# Shaping an antibody against a RelE/StbE toxin

The target is an mRNA interferase toxin of the RelE/StbE family, part of a type II toxin-antitoxin system from Pseudomonadota. The binding site spans its N-terminal loop and strand, neighbouring helices, and an acidic turn between two later strands.

Target sequence: MKTYELKFRETALKEWRQLDSTVRKQFLKKLEERVVTPHVASARLSGMADCYKIKLVASGYRLVYQVVDGELVVLVIAIGKREADEAYRKARTRLG

The binder is an antibody Fv, made of heavy chain (HC) and light chain (LC) variable domains.

Starting design: VH: QITLKESGPTLVKPTQTLTLTCTFSGFDDGPPLEDFSWIRQPPGKALEWLASIYYKDKKVYNPSLKSRLTVTKDTSKNQVVLTMTNMDPVDTATYYCARIIRNIFKYWGQGTLVTVSS VL: DIQMTQSPSSLSTSVGDRVTITCRASQDISNNLAWYQQKPGKAPKLLIYDASKLLSGVASRFSGSGSGTDFTFTISSLQPEDVATYFCQQYKNLSFTFGQGTKLEIK

Structure prediction before any mutation:
């Protein structure tokens, strides 16, 4: 089982620490799948190279990660609530 | 910045048990999805993979050495431990711990030379 | 066990020369091959994975090719800092094995 390295941008790590434990556990389950198969076509974000989303429908949270193949990394860029596309806005600013 | 550091005895007598500890640091407070291997290199010779431990506690051993090896991980202490029984002078080598990423070794410790001598 | 046979064992050549090192696997490993550089007294450094993919920060003069059983590592124009031993590693299965290494020196 070939697993990418999971890393967080410092700003995304702060957002991760602010999540309650239930939300972190839900994201962890998704990330365990994504580090094995990180290029998920249905989750790809337009306008951001090799970026993908994870949605937690019940909690209303979203997570954006970038696949950095040259580093063998799944890099978490931003975590935020659905409202005003918070995570996607943050990710674009942080990548830009 | 991820670091790995091997520690343990540098001199071991034949028949003794070697215990090496790999201490890892610089990982995020995020999920502990880290996989590790122990690899050795006799002076001037090829690398030899010894054992791996995966984040769900799956362990894989070099078949030729399996009866002599035990690998464990204590994530609360950020440590991976290798035990190798019945040491012999041919086991003299530099012992490395390394981080497995996509089944290849991106991060390595500096290594520790273990000499087995009477 | 999948055996990796590497050649040549040592190579001495001039700055600017093209260097070619080969690894042969005892059975088909697809593209599950990596190349490492190791300088004296130091741990190996990963250069190439999946036979041909360069890690970020690795100089573009390094390249790899091959699939199946026969693999090639190339330095297009040798530089003084490339003096090292080079190893291949197979990861077709979880019982990882390494080539015996090629010691590269400058004349």
């Amino acid at each position: 089982m070939k697993t990418y390295e999971l890393k967080f941008r410092e700003t995304a790590l702060k957002e991760w620490r602010q999540l309650d434990s239930t939300v972190r556990k839900q994201f962890l389950k998704k990330l365990e799948e994504r580090v094995v198969t990180p290029h998920v076509a249905s989750a790809r974000l337009s306008g951001m190279a090799d970026c993908y989303k994870i949605k937690l429908v019940a909690s209303g949270y979203r997570l954006v990660y970038q696949v950095v193949d040259g580093e063998l990394v799944v890099l978490v860029i931003a975590i935020g609530k659905r409202e005003a596309d918070e995570a996607y806005r943050k990710a674009r600013t942080r990548l830009g | 910045q991820i670091t790995l550091k091997e520690s343990g005895p540098t001199l071991v007598k034949p028949t003794q048990t070697l215990t090496l500890t790999c201490t890892f640091s610089g990982f995020d407070d995020g999920p502990p999805l880290e996989d590790f291997s122990w690899i050795r290199q006799p002076p001037g010779k090829a690398l030899e993979w010894l054992a791996s431990i995966y984040y769900k506690d799956k362990k894989v051993y070099n078949p030729s050495l399996k009866s002599r090896l035990t690998v464990t991980k204590d994530t609360s202490k950020n440590q991976v431990v290798l035990t190798m029984t019945n040491m012999d002078p041919v086991d003299t080598a530099t012992y490395y711990c390394a981080r497995i990423i996509r089944n290849i070794f991106k991060y390595w410790g500096q290594g520790t030379l273990v000499t087995v001598s009477s | 066990d999948i055996q990796m046979t590497q050649s040549p064992s040592s190579l001495s050549t001039s700055v600017g020369d093209r260097v070619t090192i080969t690894c042969r696997a005892s059975q088909d490993i697809s593209n599950n091959l990596a190349w490492y550089q190791q300088k004296p007294g130091k741990a190996p450094k990963l250069l190439i994975y999946d036979a041909s993919k360069l890690l970020s920060g690795v100089a573009s003069r390094f390249s790899g090719s091959g699939s199946g059983t026969d693999f090639t590592f190339t330095i297009s124009s040798l530089q003084p800092e490339d003096v090292a031993t080079y190893f291949c590693q197979q990861y077709k299965n979880l019982s990882f094995t390494f080539g015996q290494g090629t010691k590269l020196e400058i004349k």

Numbering runs sequentially along each chain, and residues without an HC or LC label belong to the target. All structures and outcomes here come from computation, not from experiment.

At the start, CDR-H1 lies against a hydrophobic patch that includes Leu6, Phe8, Trp16 and Leu28. CDR-H3 follows the stretch from Lys2 to Lys7, while the light chain meets Lys2 and the turn around Gly70. Each candidate is built from the running best, initially the starting design.

## Candidate 1

The variant with HC Pro31 to Ile and LC Asn32 to Asp shows essentially unchanged predicted binding. In CDR-H1, isoleucine keeps proline's contacts with Phe8 and Trp16 but loses Leu6 and Leu28, and HC Pro32 picks up the latter. In CDR-L1, aspartate turns a hydrogen bond with Lys2 into a salt bridge. A loss and a gain may be cancelling out. Neither mutation is kept.

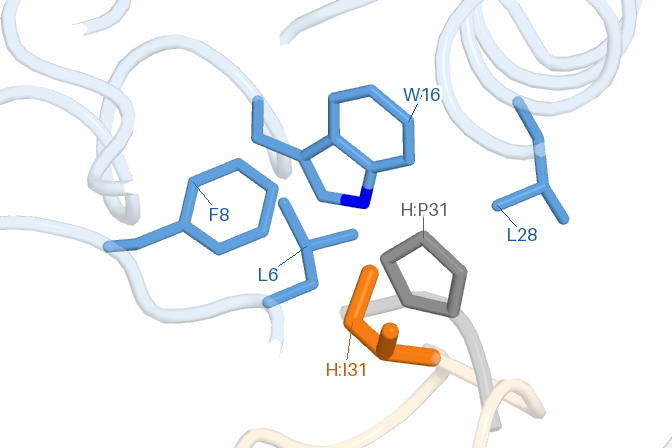
HC Pro31 to Ile beside Leu6, Phe8, Trp16 and Leu28, with the old side chain gray, the new one orange and target residues blue. In every panel, a dashed line is a polar contact in that particular model; the text counts only contacts that most of the models share.

## Candidate 2

With HC Pro31 to Gln, HC Leu33 to Phe and LC Tyr49 to Arg in place, the binder is predicted to roughly match the running best. The larger phenylalanine adds Leu31 and Glu32 to leucine's contacts, while glutamine gives up Trp16 and Leu28. The framework arginine reproduces tyrosine's contacts with Leu72 and the Asp69 backbone. Packing seems to be redistributed without net benefit, and the starting design stays.

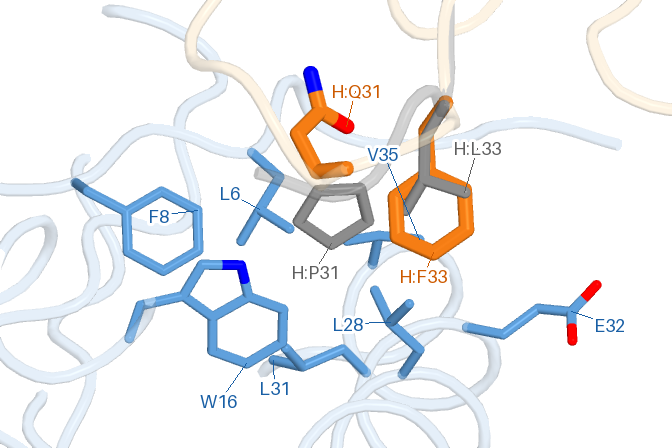
HC Leu33 to Phe and HC Pro31 to Gln among Leu6, Phe8, Trp16, Leu28, Leu31, Glu32 and Val35.

## Candidate 3

HC Tyr55 to Arg with HC Arg102 to Phe is predicted to be strongly affinity-reducing. The CDR-H2 tyrosine rests on Glu32, and the CDR-H3 arginine lies against Lys2 and Tyr4, its backbone bonded to Thr3. Both swaps look electrostatically reasonable, but the variant cannot be placed reliably on the target, so contacts offer no explanation. Both are dropped.

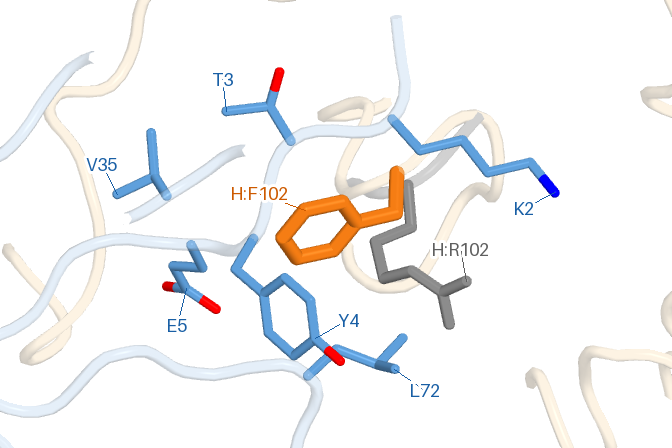
HC Arg102 to Phe, laid onto the earlier design's pose, near Lys2, Thr3 and Tyr4.

## Candidate 4

Once HC Leu33 to Asp, HC Ile101 to Leu and LC Asn32 to Ser are made, the binder is expected to hold the target far more loosely. The original residues contact the hydrophobic patch, the Tyr4, Glu5 and Leu72 cluster, and Lys2, respectively. No dependable binding arrangement emerges. Burying a charge against Leu6, Leu28 and Val35 is a plausible cost, though none of these discarded mutations is tested alone.

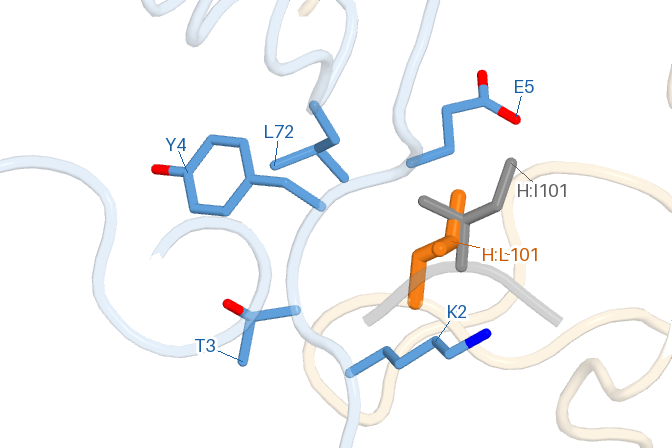
HC Ile101 to Leu beside Tyr4, Glu5 and Leu72.

## Candidate 5

For HC Arg99 to Asp, LC Asn32 to Asp and LC Ser56 to Lys, predicted affinity declines sharply. The arginine only grazes Glu5, the asparagine bonds to Lys2, and the CDR-L2 serine bonds to the Gly70 backbone. The new contacts are uncertain, but aspartate near Glu5 could be repelled, and a long lysine may fit the turn poorly. The running best stands.

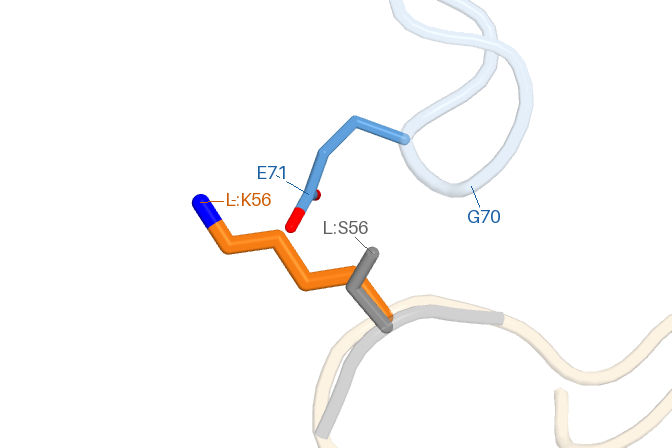
LC Ser56 to Lys, laid onto the earlier design's pose, beside Gly70 and Glu71.

## Candidate 6

The variant with HC Arg102 to Glu and HC Asn103 to Gln shows much poorer predicted binding. Both original residues lie against Lys2, so replacing a like charge with an opposite one looks attractive. Yet the variant has no well-defined placement and is set aside. Charge matching alone is apparently not enough for this part of CDR-H3.

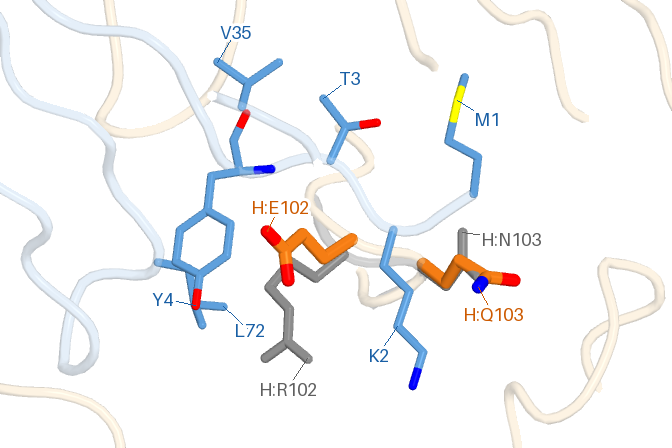
HC Arg102 to Glu and HC Asn103 to Gln, laid onto the earlier design's pose, near Met1, Lys2, Thr3 and Tyr4.

## Candidate 7

With HC Ile101 to His and LC Asp50 to Gln in place, the binder is predicted to fall far below the running best. Isoleucine nestles against Tyr4, Glu5 and Leu72, while the aspartate just brushes Lys2. A polar ring may suit that largely hydrophobic spot poorly, although the modelled complex is too uncertain to confirm it. Neither mutation carries forward.

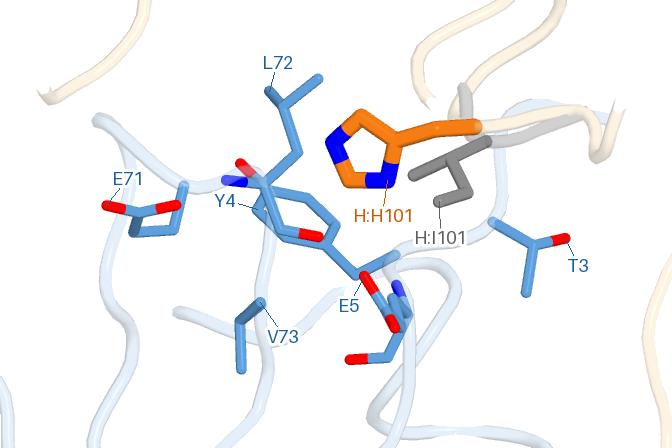
HC Ile101 to His, laid onto the earlier design's pose, near Tyr4, Glu5 and Leu72.

## Candidate 8

HC Ile101 to Val with LC Asn32 to Asp is predicted to be affinity-enhancing. Valine keeps isoleucine's beta-branched shape and its contacts with Tyr4, Glu5 and Leu72, using one carbon fewer. Aspartate replaces the hydrogen bond to Lys2 with a salt bridge, as in candidate 1. An easier fit, the charge pair or both may be responsible. This becomes the running best.

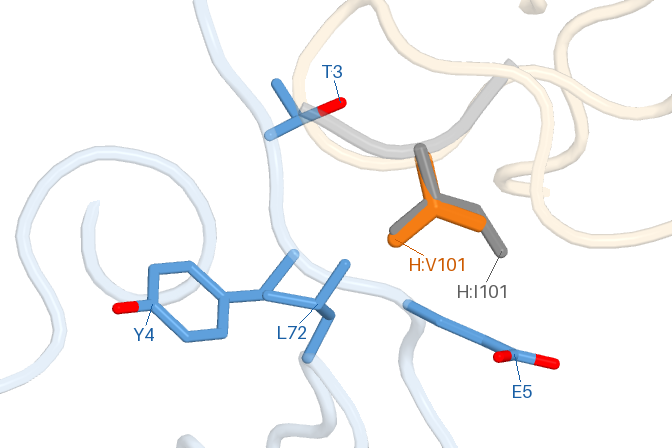
HC Ile101 to Val beside Thr3, Tyr4, Glu5 and Leu72.

## Candidate 9

Once HC Asp29 to Glu and HC Arg99 to Ser are introduced, modelled binding is much looser. Glutamate preserves the salt bridge to Arg17. In the running best, however, HC Arg99 now forms a salt bridge with Glu5, and serine makes no lasting contact. HC Leu33 also slips off Leu28. The lost charge pair is the likelier cause, and both mutations are rejected.

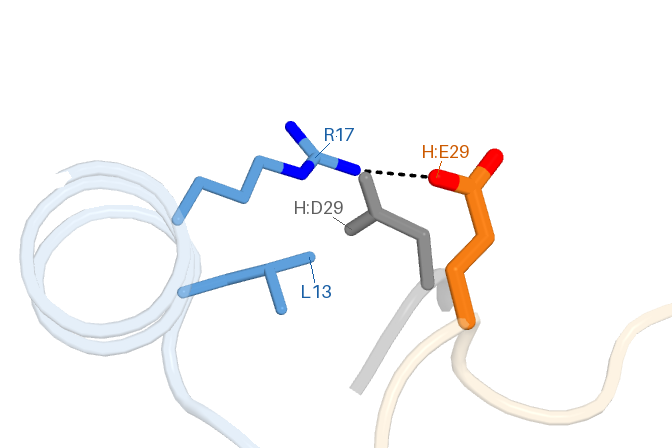
HC Asp29 to Glu beside Leu13 and Arg17.

## Candidate 10

For HC Asp28 to Val and HC Val101 to Tyr, computed affinity drops steeply. Replacing the aspartate removes a hydrogen bond to the Phe8 backbone and most of the contact with Leu13. Tyrosine keeps Tyr4 and Glu5 but loses Leu72, and the salt bridge from HC Lys106 to Glu71 disappears. The bulky ring may push CDR-H3 away from the turn. Candidate 8 remains the running best.

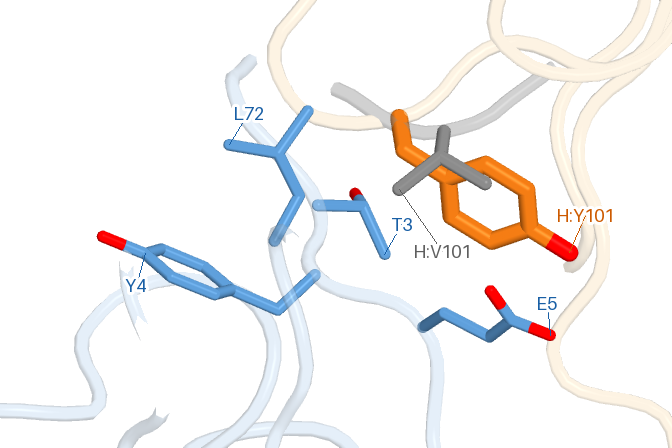
HC Val101 to Tyr beside Thr3, Tyr4, Glu5 and Leu72.

## Candidate 11

The variant with HC Gly30 to Trp and HC Lys106 to Phe shows far weaker predicted binding. The lysine pairs with both Glu5 and Glu71, which phenylalanine cannot do. The glycine only skims Phe8, Leu13 and Trp16, but that need not mean there is room for tryptophan. With no trustworthy structure, either could be at fault, and neither is kept.

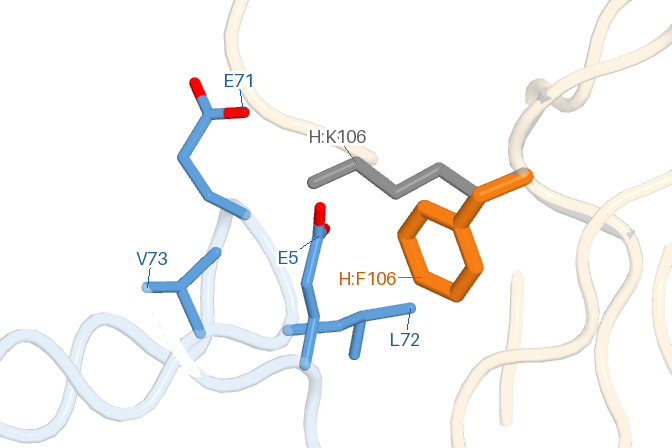
HC Lys106 to Phe, laid onto the earlier design's pose, near Glu5, Glu71, Leu72 and Val73.

## Candidate 12

With HC Asn103 to Gln and LC Leu55 to Thr in place, the binder is predicted to underperform the running best by a wide margin. Where asparagine simply touches Lys2, glutamine bonds to the backbones of Met1 and Lys2. Threonine, like leucine, hardly reaches Gly70. HC Ile104 loses Leu72, so the added hydrogen bonds may come at the expense of hydrophobic packing, though the contacts do not clearly explain so large a drop. The pair is discarded.

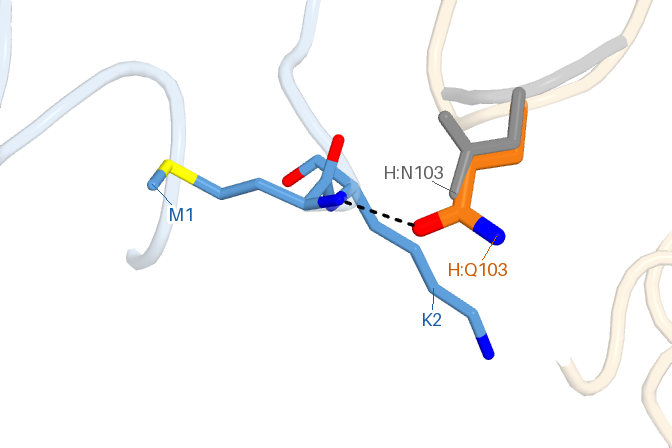
HC Asn103 to Gln beside Met1 and Lys2.

## Candidate 13

The combination of HC Asp28 to Asn, HC Lys106 to Asp and LC Ser56 to Thr is computed to be strongly affinity-reducing. The original residues bond to the Phe8 backbone, the Glu5 and Glu71 pair, and the Gly70 backbone, respectively. The variant's position is unresolved, but an aspartate between two glutamates would probably turn attraction into repulsion. The running best is unchanged.

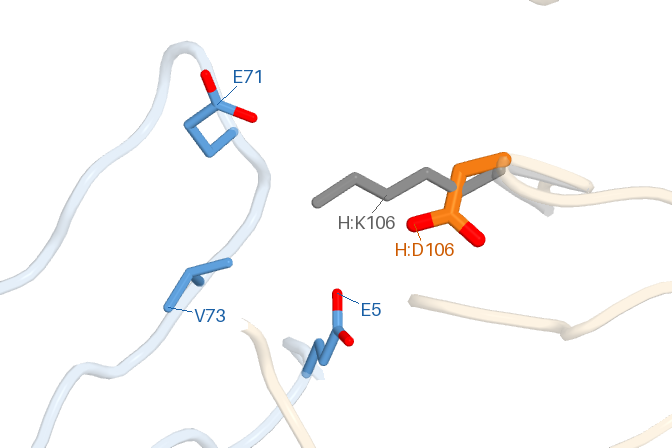
HC Lys106 to Asp, laid onto the earlier design's pose, near Glu5, Glu71 and Val73.

## Candidate 14

Once HC Arg102 to Tyr and HC Asn103 to Phe are made, the binder is expected to bind much more loosely. The arginine lies along Lys2, Tyr4 and Leu72, and the asparagine touches Lys2. Two adjacent rings might crowd the target's N-terminus, but there is no reliable complex in which to check. Both mutations are left behind.

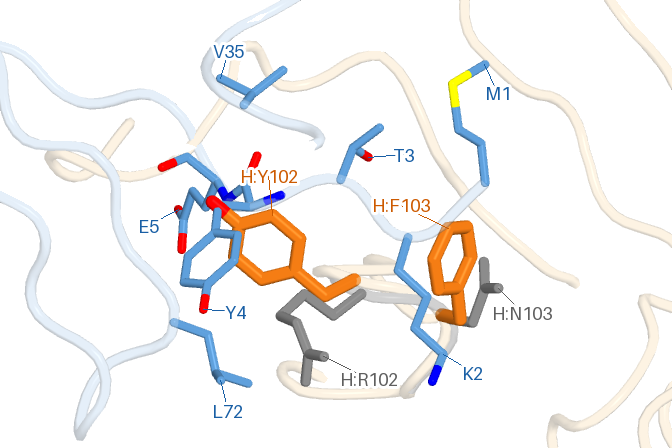
HC Arg102 to Tyr and HC Asn103 to Phe, laid onto the earlier design's pose, near Met1, Lys2, Tyr4 and Leu72.

## Candidate 15

For HC Pro32 to Ala and HC Arg102 to Trp, predicted affinity improves. Tryptophan retains arginine's packing and backbone hydrogen bond, adds packing against Thr3, and removes a positive charge next to Lys2.

Neither residue at HC position 32 holds a steady contact, but CDR-H1 shifts: HC Leu33 gains Glu32 and Val35 while HC Pro31 loses Leu6. HC Ile104 also loses Leu72. Tryptophan offers the more direct explanation, although alanine may contribute through loop shape. Both join the running best.

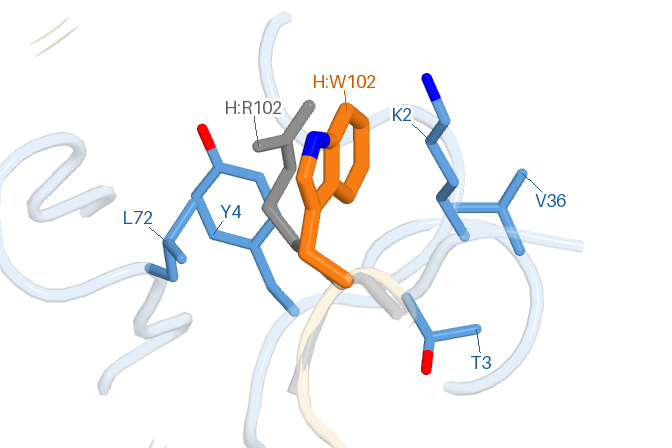
HC Arg102 to Trp beside Lys2, Thr3, Tyr4, Val36 and Leu72.

## Candidate 16

The variant with HC Asp35 to Ser, LC Asp32 to Glu and LC Ser56 to Asn shows better predicted binding. The first mutation gives up only a glancing contact with Thr3, and the second maintains the Lys2 salt bridge. Asparagine keeps the backbone-to-backbone bond with Gly70 and trades serine's other bond there for one to Glu71. HC Ile104 regains Leu72. A better fit around the turn is plausible, but the credit cannot be divided. All three carry forward.

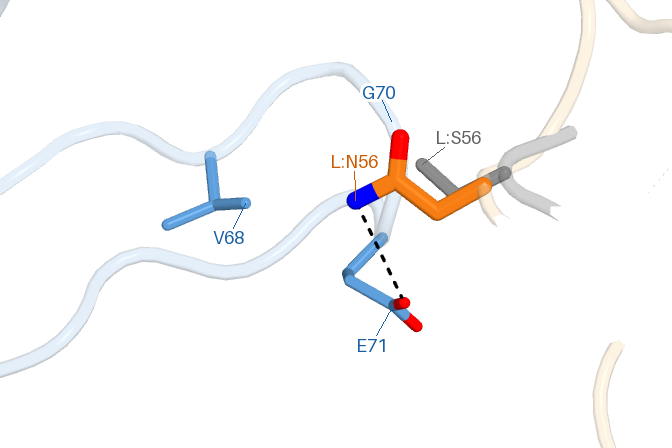
LC Ser56 to Asn beside Val68, Gly70 and Glu71.

## Candidate 17

With HC Arg99 to Tyr and HC Trp102 to Leu in place, the binder is predicted to underperform the running best. Tyrosine still touches Glu5 but cannot form arginine's salt bridge, and HC Lys106 loses its bridge to Glu71. Leucine reaches the same residues as tryptophan with a smaller surface. Weaker charge pairing and thinner packing could both matter, and neither mutation is retained.

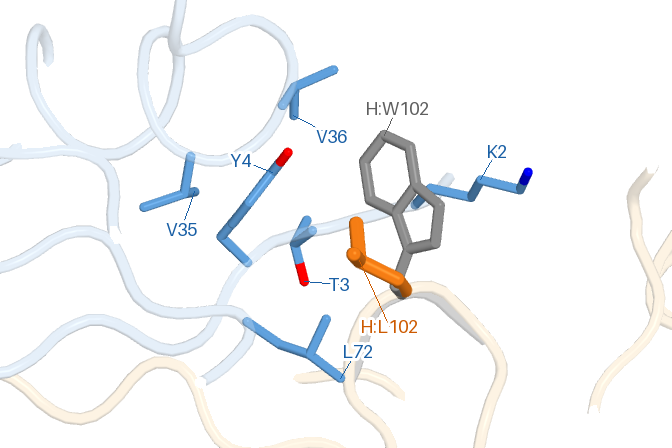
HC Trp102 to Leu beside Lys2, Thr3, Tyr4 and Leu72.

## Candidate 18

Restoring three starting residues, through HC Val101 to Ile, HC Trp102 to Arg and LC Asn56 to Ser, is predicted to be strongly affinity-reducing. Isoleucine contacts the same residues as valine, and serine still bonds to Gly70 and Glu71. Arginine changes most, losing the packing against Thr3 and Leu72 and returning a positive charge beside Lys2. This supports a role for tryptophan without isolating it. The reversions are rejected.

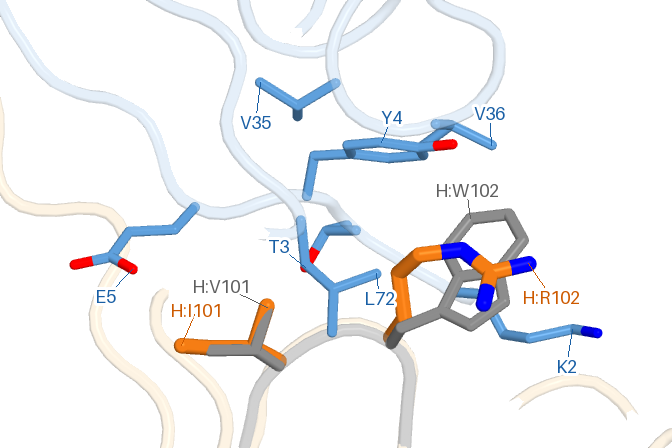
HC Trp102 to Arg and HC Val101 to Ile beside Lys2, Thr3, Tyr4, Glu5 and Leu72.

## What this target wants from a binder

The overall best is candidate 16, with a confidently modelled interface and far better predicted binding than the start. It carries HC Pro32 to Ala, HC Asp35 to Ser, HC Ile101 to Val, HC Arg102 to Trp, LC Asn32 to Glu and LC Ser56 to Asn.

Final design: VH: QITLKESGPTLVKPTQTLTLTCTFSGFDDGPALESFSWIRQPPGKALEWLASIYYKDKKVYNPSLKSRLTVTKDTSKNQVVLTMTNMDPVDTATYYCARIVWNIFKYWGQGTLVTVSS VL: DIQMTQSPSSLSTSVGDRVTITCRASQDISNELAWYQQKPGKAPKLLIYDASKLLNGVASRFSGSGSGTDFTFTISSLQPEDVATYFCQQYKNLSFTFGQGTKLEIK

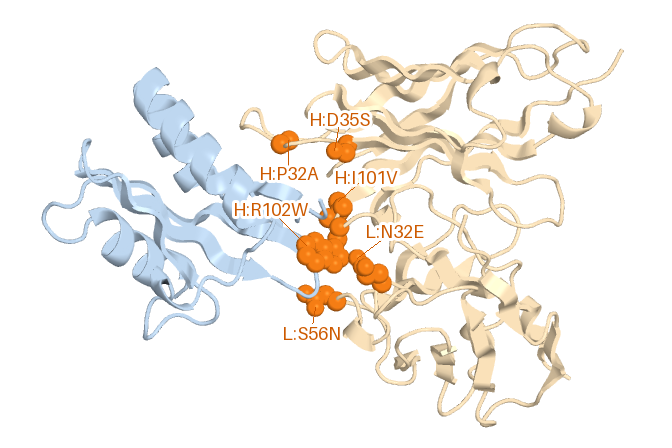
The whole final complex, with the target pale blue, the binder pale orange and side chains that differ from the start as orange spheres.

The predictions favor a CDR-H3 that pairs its backbone with Thr3 and covers Tyr4 and Leu72, using a small branched residue, HC Val101, beside a broad uncharged one, HC Trp102. In CDR-H1, nonpolar HC Pro31 and HC Leu33 cover the hydrophobic patch, while HC Asp28 bonds to the Phe8 backbone.

Around this core, they favor complementary charges: HC Arg99 and HC Lys106 at Glu5, with the lysine also reaching Glu71, an acid at LC position 32 for Lys2, HC Asp29 at Arg17, and HC Lys56 at Glu32. The acidic turn takes hydrogen bonds from LC Tyr49 and the compact, polar LC Asn56.

Because mutations always come in groups here, the warnings are inferences. The predictions argue against removing the positive charge at HC position 99 or 106, putting a ring at HC position 101, enlarging HC Asn103, or placing an acid at HC position 33. They favor designs that keep both the central packing and the surrounding salt bridges intact.